# Mutating a minibinder against a META domain-containing protein

The starting design was a 68-residue helical minibinder, modelled against a META domain-containing protein from Lichenihabitantaceae. Its second and third helices, and the loop joining them, lay against strands and a loop of the target.

Target sequence: MERAAAQIGAKVRKQEEKAPTPSGPVEQQFPFGATWILADLGGKSIGGDAPSFNLDDKLRAVGFGGCNTFSMSLYPIKEQKLAAGSIAMTRKTCGKEIDDTEHTMLVTLHSLPKWHLESNGDLTVSGVGGTLRFKRGL

Starting design: QISLAYILQNGITAEQFEELLSELDEAENEEMRALLKAGDLDDEEAKKVQDYYDKLRIIVVKKYAESN

Co-folded model of the target and the binder:
Amino acid sequence: MERAAAQIGAKVRKQEEKAPTPSGPVEQQFPFGATWILADLGGKSIGGDAPSFNLDDKLRAVGFGGCNTFSMSLYPIKEQKLAAGSIAMTRKTCGKEIDDTEHTMLVTLHSLPKWHLESNGDLTVSGVGGTLRFKRGL
Amino acid sequence: QISLAYILQNGITAEQFEELLSELDEAENEEMRALLKAGDLDDEEAKKVQDYYDKLRIIVVKKYAESN
């Protein structure tokens, strides 16, 4: 807890060195609050009770991996990447195909992946497990 | 809210352990959110914040293990 206050003080000094210039080309802003439903993993279409997640503006993601429910912190960082905290999840097994999809999605989210909003409204997230393509839910 | 000073004095219960981990997660997220809003959150800053809170998590885990 004390380091949080010291970290804020260090940020103030950094702020002075890096005088913020709202600059540059348009990095997209992550669309907090929406539910994202996995439609494709590495070109393979996902059907049935698909994995999903919702990231709120307090940087908490909650979701479903295909077998287990999970939560984690997700931080949109510069260059349209995501940084992830530890995953808390239930511990069920649902067979190899579902479990492998769940594992691949979560490992990819945890790999500093790049994200992008496509013109059709899809969210792509690309990392060690390949490209995850999400469609926006309700 | 439980502080590290408190856990140095006492063993901790399973409830206290979970609460401390939750408080560390919230504090980490608040730091990250502040950096995000300031436009300062890149890979390096995110890693620095994560590393700091991971060290605190190790302390909490060790204290819980000593209390069992």
């Amino acid at each position: 807890m004390e380091r949080a206050a010291a970290q804020i003080g260090a940020k103030v000094r950094k702020q002075e060195e890096k005088a913020p210039t709202p600059s540059g080309p348009v990095e997209q802003q992550f669309p907090f609050g929406a539910t994202w439903i996995l439609a494709d993993l590495g070109g393979k279409s996902i059907g049935g009770d698909a994995p999903s997640f919702n990231l709120d503006d307090k940087l908490r993601a909650v979701g479903f991996g295909g077998c287990n429910t999970f939560s984690m912190s997700l931080y949109p960082i510069k260059e349209q990447k995501l940084a992830a905290g530890s995953i808390a999840m239930t511990r069920k097994t649902c067979g190899k195909e579902i479990d492998d999809t769940e594992h691949t999605m979560l490992v990819t989210l945890h790999s500093l992946p790049k994200w992008h909003l496509e013109s059709n409204g899809d969210l792509t997230v690309s990392g060690v497990g390949g490209t995850l393509r999400f469609k926006r839910g309700l | 809210q439980i502080s590290l000073a408190y856990i140095l004095q006492n063993g901790i219960t399973a409830e206290q352990f979970e609460e401390l981990l939750s408080e560390l997660d919230e504090a980490e997220n608040e730091e990250m959110r502040a950096l995000l809003k300031a436009g300062d959150l890149d890979d390096e800053e995110a890693k620095k914040v994560q590393d700091y809170y991971d060290k605190l998590r190790i302390i909490v885990v060790k204290k819980y293990a000593e209390s069992n």

On binder helix 2, Asn29 hydrogen-bonded to the target's Ser73, Tyr75 and Lys58 backbone, while Met32, Arg33 and Leu36 rested against target Tyr75, Leu59 and Pro76, respectively. The binder loop ran alongside target Ile77 and Lys78. On helix 3, Asp43 formed a salt bridge with target Lys81, and Gln50 reached target Tyr75 and Ala84.

The structures and binding effects described here are a prediction model's presumably sensible guesses, and none was measured.

## 1. Glu28 to Ser, Leu35 to Arg, Gly39 to Ala

The first mutant combined Glu28 to Ser, Leu35 to Arg and Gly39 to Ala, and the modelled interface deteriorated sharply. The binder could no longer be placed reliably. Glu28 had grazed target Tyr75, Leu35 had lacked a steady partner, and the Gly39 backbone had hydrogen-bonded to target Lys78. Glycine permits loop shapes that alanine disfavors, but any of these mutations could have been responsible.

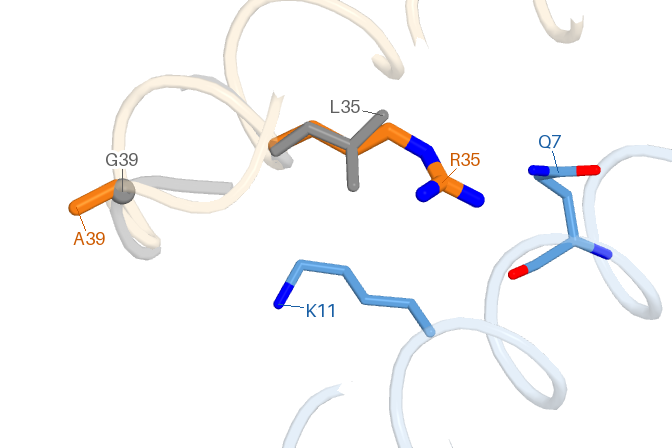
Gly39 to Ala and Leu35 to Arg on the earlier pose, with old side chains gray, new ones orange, and target Gln7 and Lys11 blue. In every panel, a dashed line is a polar contact in that particular model; some don't hold up in repeat predictions, and the text doesn't count them.

## 2. Leu24 to Ala

Changing Leu24 to Ala in helix 2 gave a predicted loss. Neither residue held a steady target contact, yet the binder shifted and its Leu36 left target Pro76. The leucine may have supported the binder's own fold.

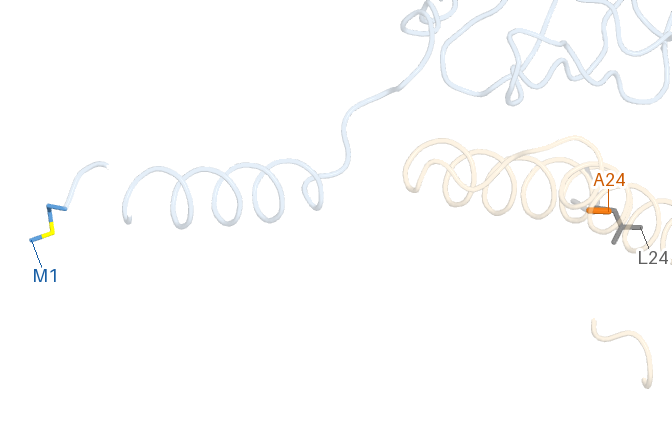
Leu24 to Ala, with target Met1.

## 3. Glu31 to Tyr

With Glu31 to Tyr in helix 2, the modelled interface improved, and this mutant became the best design so far. Neither side chain engaged the target consistently. The pose moved and binder Arg33 lost its packing against target Leu59, so the contacts did not explain the gain.

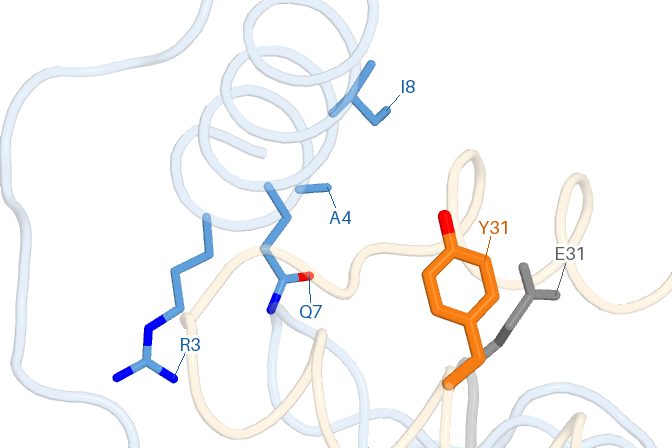
Glu31 to Tyr, with target Arg3, Ala4, Gln7 and Ile8.

## 4. Asn29 to Leu

Mutating Asn29 to Leu in helix 2 caused a large predicted loss and left the binder's position uncertain. Leucine cannot reproduce the amide's hydrogen bonds to the target's Ser73, Tyr75 and Lys58 backbone, and its branched, nonpolar bulk may have fitted poorly among those groups.

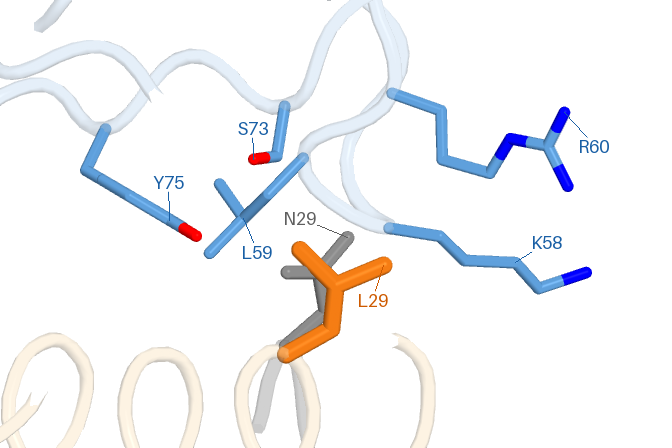
Asn29 to Leu, with target Lys58, Leu59, Arg60, Ser73 and Tyr75.

## 5. Leu4 to Ile

Leu4 to Ile, in helix 1, left the modelled interface about as good as before and was not kept. Neither of these similar side chains had a steady target partner. Binder Arg33 regained its contact with target Leu59, without evident benefit.

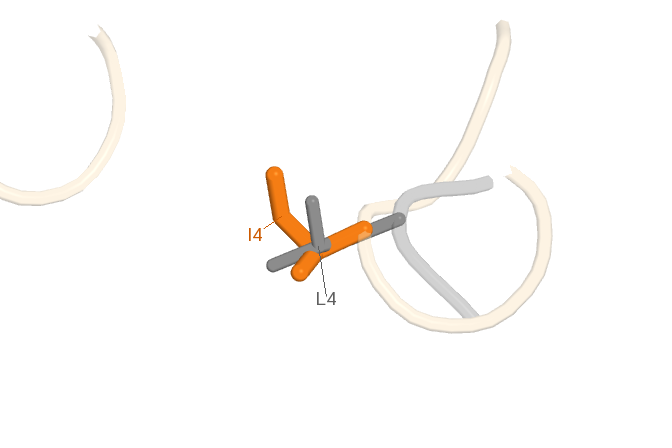
Leu4 to Ile, with the old binder laid onto the new pose and no target residue close enough to draw.

## 6. Glu28 to Phe

The modelled interface deteriorated greatly with Glu28 to Phe, and no dependable pose emerged. This helix 2 glutamate had only brushed target Tyr75, which hardly accounted for so large an effect. Its charge or flexibility may have mattered at the edge of the site.

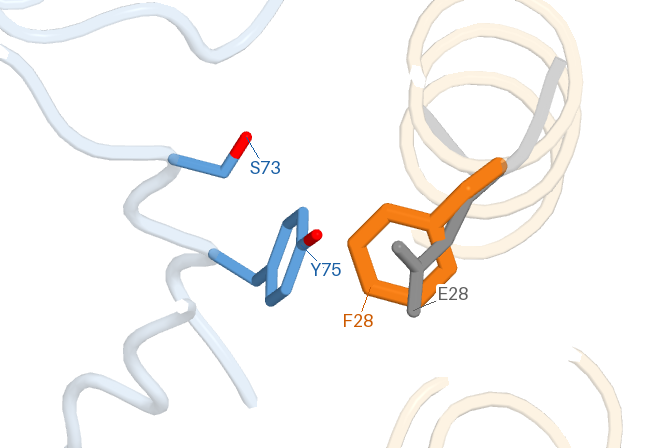
Glu28 to Phe on the earlier pose, with target Ser73 and Tyr75.

## 7. Leu41 to Arg

A large predicted loss followed Leu41 to Arg in the binder loop. Leucine had lain against target Ile77 while its backbone hydrogen-bonded to that of target Lys78, and the mutant had no reliable placement. A charged side chain probably suited the nonpolar isoleucine poorly and may have unsettled the backbone pairing too.

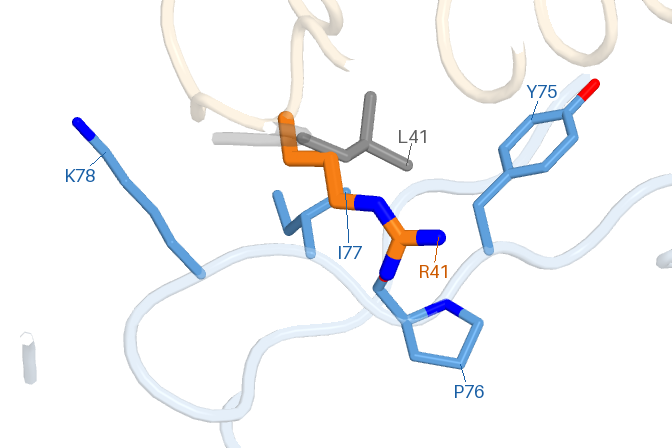
Leu41 to Arg, with target Tyr75, Pro76, Ile77 and Lys78.

## 8. Asn29 to Ser, Asp42 to Tyr, Ala46 to Met

Together, Asn29 to Ser, Asp42 to Tyr and Ala46 to Met produced a large predicted loss, with the pose unresolved. Serine may have been too short to keep the hydrogen bonds of Asn29. The other mutations added bulk where loop residue Asp42 had met target Lys78, and where Ala46 of helix 3 had skimmed target Ile77 and Ala83. Their effects could not be separated.

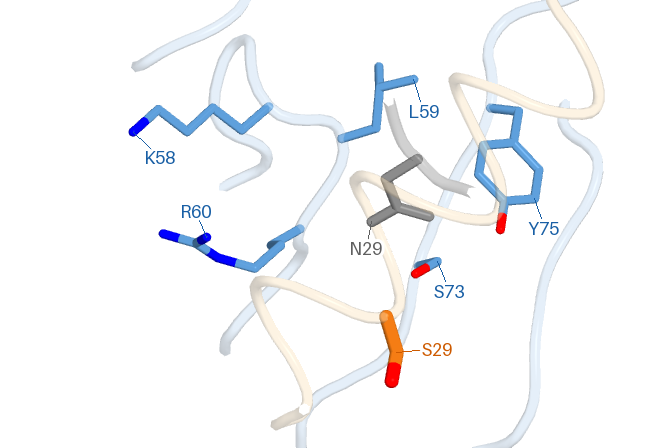
Asn29 to Ser on the earlier pose, with target Lys58, Ser73 and Tyr75.

## 9. Asn29 to Trp

With Asn29 to Trp, the modelled interface deteriorated severely, and the binder found no convincing position. The indole was probably too large for the space between target Lys58, Ser73 and Tyr75, where asparagine had made its hydrogen bonds.

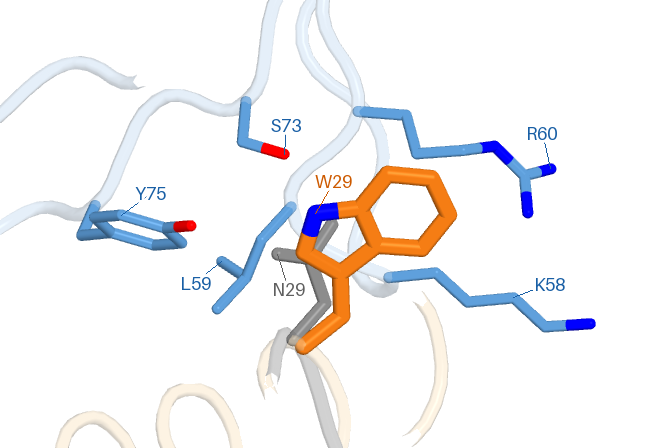
Asn29 to Trp on the earlier pose, with target Lys58, Ser73 and Tyr75.

## 10. Met32 to Leu, Leu36 to Ala, Ala46 to Gly

The mutant carrying Met32 to Leu, Leu36 to Ala and Ala46 to Gly suffered a large predicted loss and could not be placed with confidence. Met32 had covered target Tyr75, Leu36 had covered target Pro76, and Ala46 had lightly touched target Ile77 and Ala83. Shorter side chains may have thinned this packing, and glycine may have loosened helix 3, but no cause was isolated.

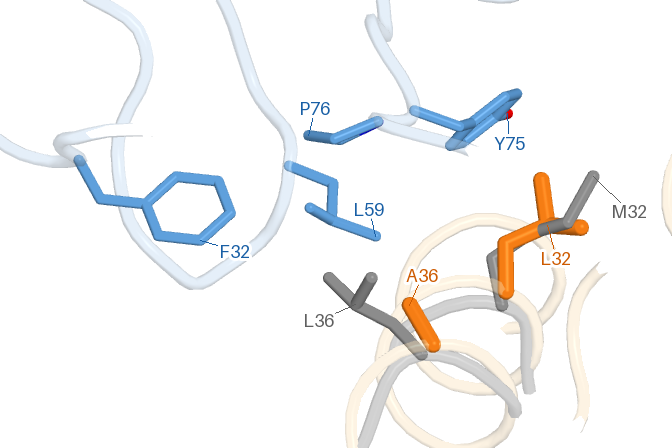
Met32 to Leu and Leu36 to Ala on the earlier pose, with target Phe32, Leu59, Tyr75 and Pro76.

## 11. Asn29 to Tyr

Asn29 to Tyr brought a large predicted loss, with no trustworthy pose. Tyrosine can hydrogen-bond, but its hydroxyl sits beyond a bulky ring, which presumably could not fit where asparagine had met target Lys58, Ser73 and Tyr75.

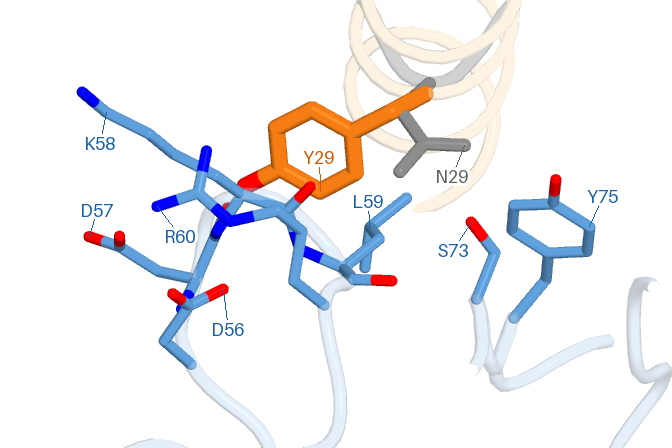
Asn29 to Tyr on the earlier pose, with target Asp57, Lys58, Ser73 and Tyr75.

## 12. Leu36 to Met

The modelled interface improved with Leu36 to Met in helix 2, which joined Tyr31 in the best design so far. Leucine had packed against target Pro76, whereas methionine also reached target Phe32 and Leu59. Its longer, flexible chain seemed to suit this hydrophobic patch. The pose shifted as well, bringing binder Tyr31 onto target Ile8 and binder Tyr52 onto target Ala4.

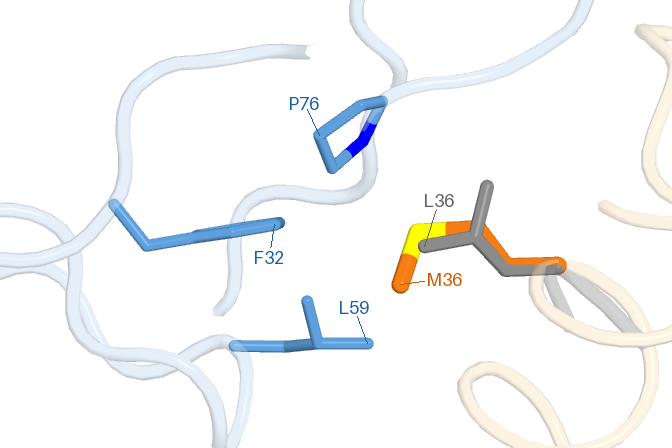
Leu36 to Met, with the old binder laid onto the new pose beside target Phe32, Leu59 and Pro76.

## 13. Gln1 to Asn, Ile2 to Asp, Lys47 to Leu

Combining Gln1 to Asn and Ile2 to Asp at the N-terminus with Lys47 to Leu in helix 3 gave a large predicted loss. Positions 1 and 47 had no steady target contact before or after, while position 2 lost a faint one with target Met1. Binder Tyr31 and Tyr52 came away from target Ile8 and Ala4. A charge in place of Ile2 may have disturbed local packing, though it was not tested alone.

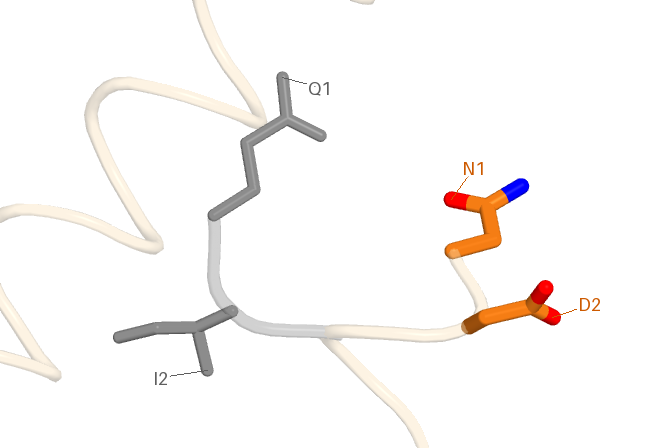
Gln1 to Asn and Ile2 to Asp, with the old binder laid onto the new pose and no target residue in range.

## 14. Ser3 to Gln, Glu28 to Asn, Asp42 to Trp

After Ser3 to Gln, Glu28 to Asn and Asp42 to Trp, the modelled interface deteriorated sharply and the pose became uncertain. Ser3, near the N-terminus, had lacked a steady partner, while Glu28 had grazed target Tyr75 and Asp42 had rested on target Lys78. Losing negative charge may have hurt, particularly beside the lysine, but the individual contributions were unknown.

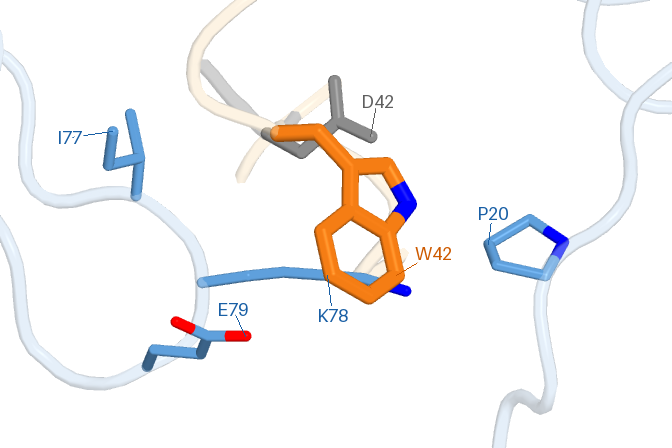
Asp42 to Trp, with target Pro20, Ile77, Lys78 and Glu79.

## 15. Val61 to Ala

Val61 to Ala in helix 3 gave neither a clear predicted gain nor a loss, and valine stayed. Neither side chain had a lasting target contact. Binder Tyr52 slipped off target Ala4, suggesting that this contact contributed little.

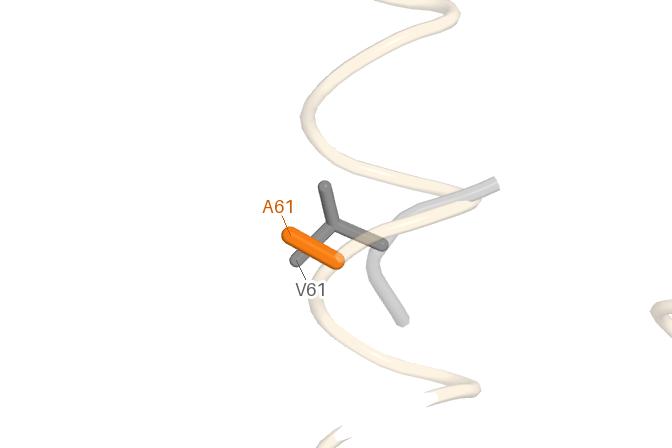
Val61 to Ala, with no target residue close enough to draw.

## 16. Asn29 to Ser, Met36 to Leu, Tyr53 to Phe

Asn29 to Ser, Met36 to Leu and Tyr53 to Phe together caused a large predicted loss. Ser29 only skimmed target Lys58, Leu59, Ser73 and Tyr75, without the former hydrogen bonds. Leu36 kept target Pro76 but lost Phe32 and Leu59, and position 53 in helix 3 lost its light contacts near the target's N-terminus. Binder Tyr52 also left target Ala4. New hydrogen bonds from binder Glu28 to target Tyr75, and from binder Tyr31 to the target's Gly9 backbone, did not compensate.

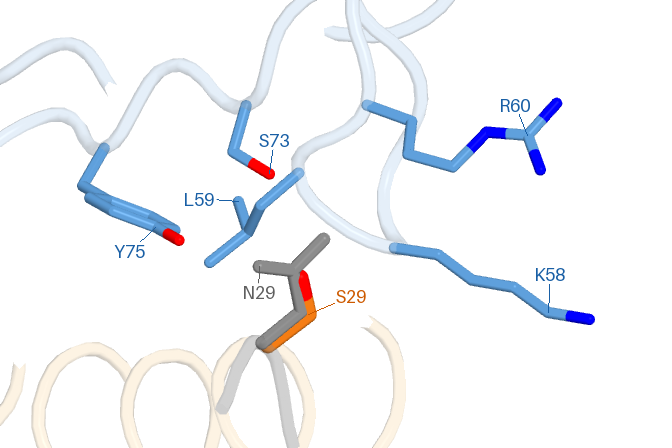
Asn29 to Ser, with target Lys58, Leu59, Arg60, Ser73 and Tyr75.

## 17. Gln1 to Asn, Asn29 to Ala, Gln50 to Ile

With Gln1 to Asn, Asn29 to Ala and Gln50 to Ile, the modelled interface improved, and all three were carried forward. Position 1 remained without a partner. Ala29 gave up the asparagine's hydrogen bonds and only brushed the target. In helix 3, Ile50 kept the packing on target Tyr75 and traded a hydrogen bond to the target's Ala84 backbone for contact with its Gly85.

Elsewhere, binder Asp25 gained a salt bridge to target Arg60 and a hydrogen bond to target Ser86, and binder Glu28 hydrogen-bonded to target Tyr75. Binder Met36 lost target Phe32 and Pro76. The small, helix-favoring alanine may have let helix 2 settle differently, although Ile50 could equally have driven the gain.

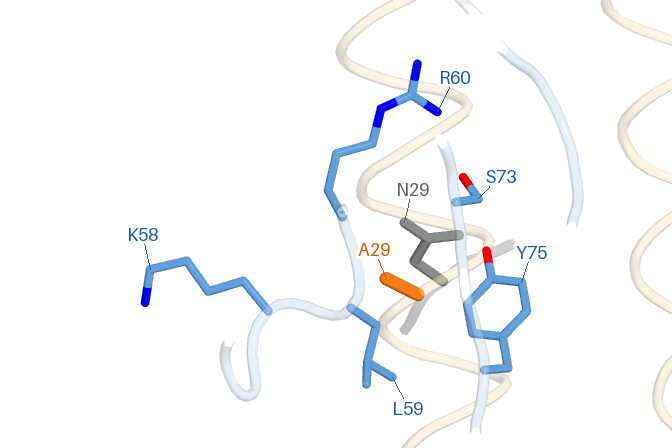
Asn29 to Ala, with target Lys58, Leu59, Arg60, Ser73 and Tyr75.

## 18. Asp25 to Leu, Ala38 to Asn, Ile50 to Asn

The combination of Asp25 to Leu, Ala38 to Asn and Ile50 to Asn led to a large predicted loss and no reliable pose. Leucine could not replace the polar links from Asp25 to target Arg60 and Ser86, and asparagine put a polar group where Ile50 had met target Tyr75 and Gly85. Either was a plausible cause, while Ala38 in helix 2 had held no steady contact.

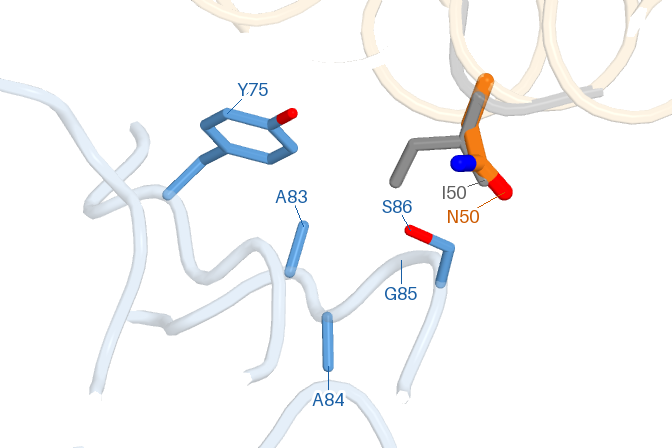
Ile50 to Asn on the earlier pose, with target Tyr75, Ala84, Gly85 and Ser86.

## The final design

Mutant 17 was the best overall, a large predicted gain over the start with a confidently modelled interface. It carried Gln1 to Asn, Asn29 to Ala, Glu31 to Tyr, Leu36 to Met and Gln50 to Ile.

Final design: NISLAYILQNGITAEQFEELLSELDEAEAEYMRALMKAGDLDDEEAKKVIDYYDKLRIIVVKKYAESN

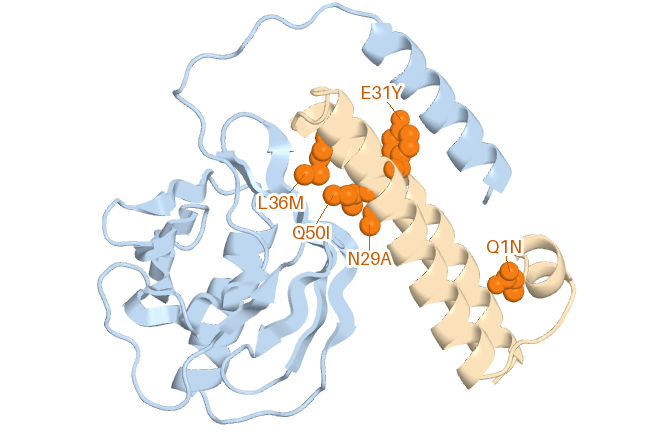
The whole final complex, with the target pale blue, the binder pale orange and side chains that differ from the start as orange spheres.

## What this target wants from a binder

The predictions favored nonpolar packing around target Tyr75, supplied by binder Met32 and Ile50, with Glu28 adding a hydrogen bond. They preferred methionine to leucine at binder position 36, by target Leu59, and tyrosine to glutamate at 31, which ended up against target Ile8. In the loop, the favored designs kept Gly39 and hydrophobic Leu41, whose backbones bonded to target Lys78. Acidic Asp25 and Asp43 on the binder paired with target Arg60 and Lys81.

Binder position 29 appeared to have little room. Asparagine fitted, and alanine did well alongside Ile50, so hydrogen bonds there were not essential. Leucine, tyrosine and tryptophan each gave large predicted losses, and serine appeared only in combinations that fared poorly. Besides bulk at 29, the predictions argued against phenylalanine at 28 and arginine at 41. Less certainly, because the evidence came from combined mutations, they disfavored aromatics at 42, shorter side chains at 32 and 36, and loss of the acid at 25.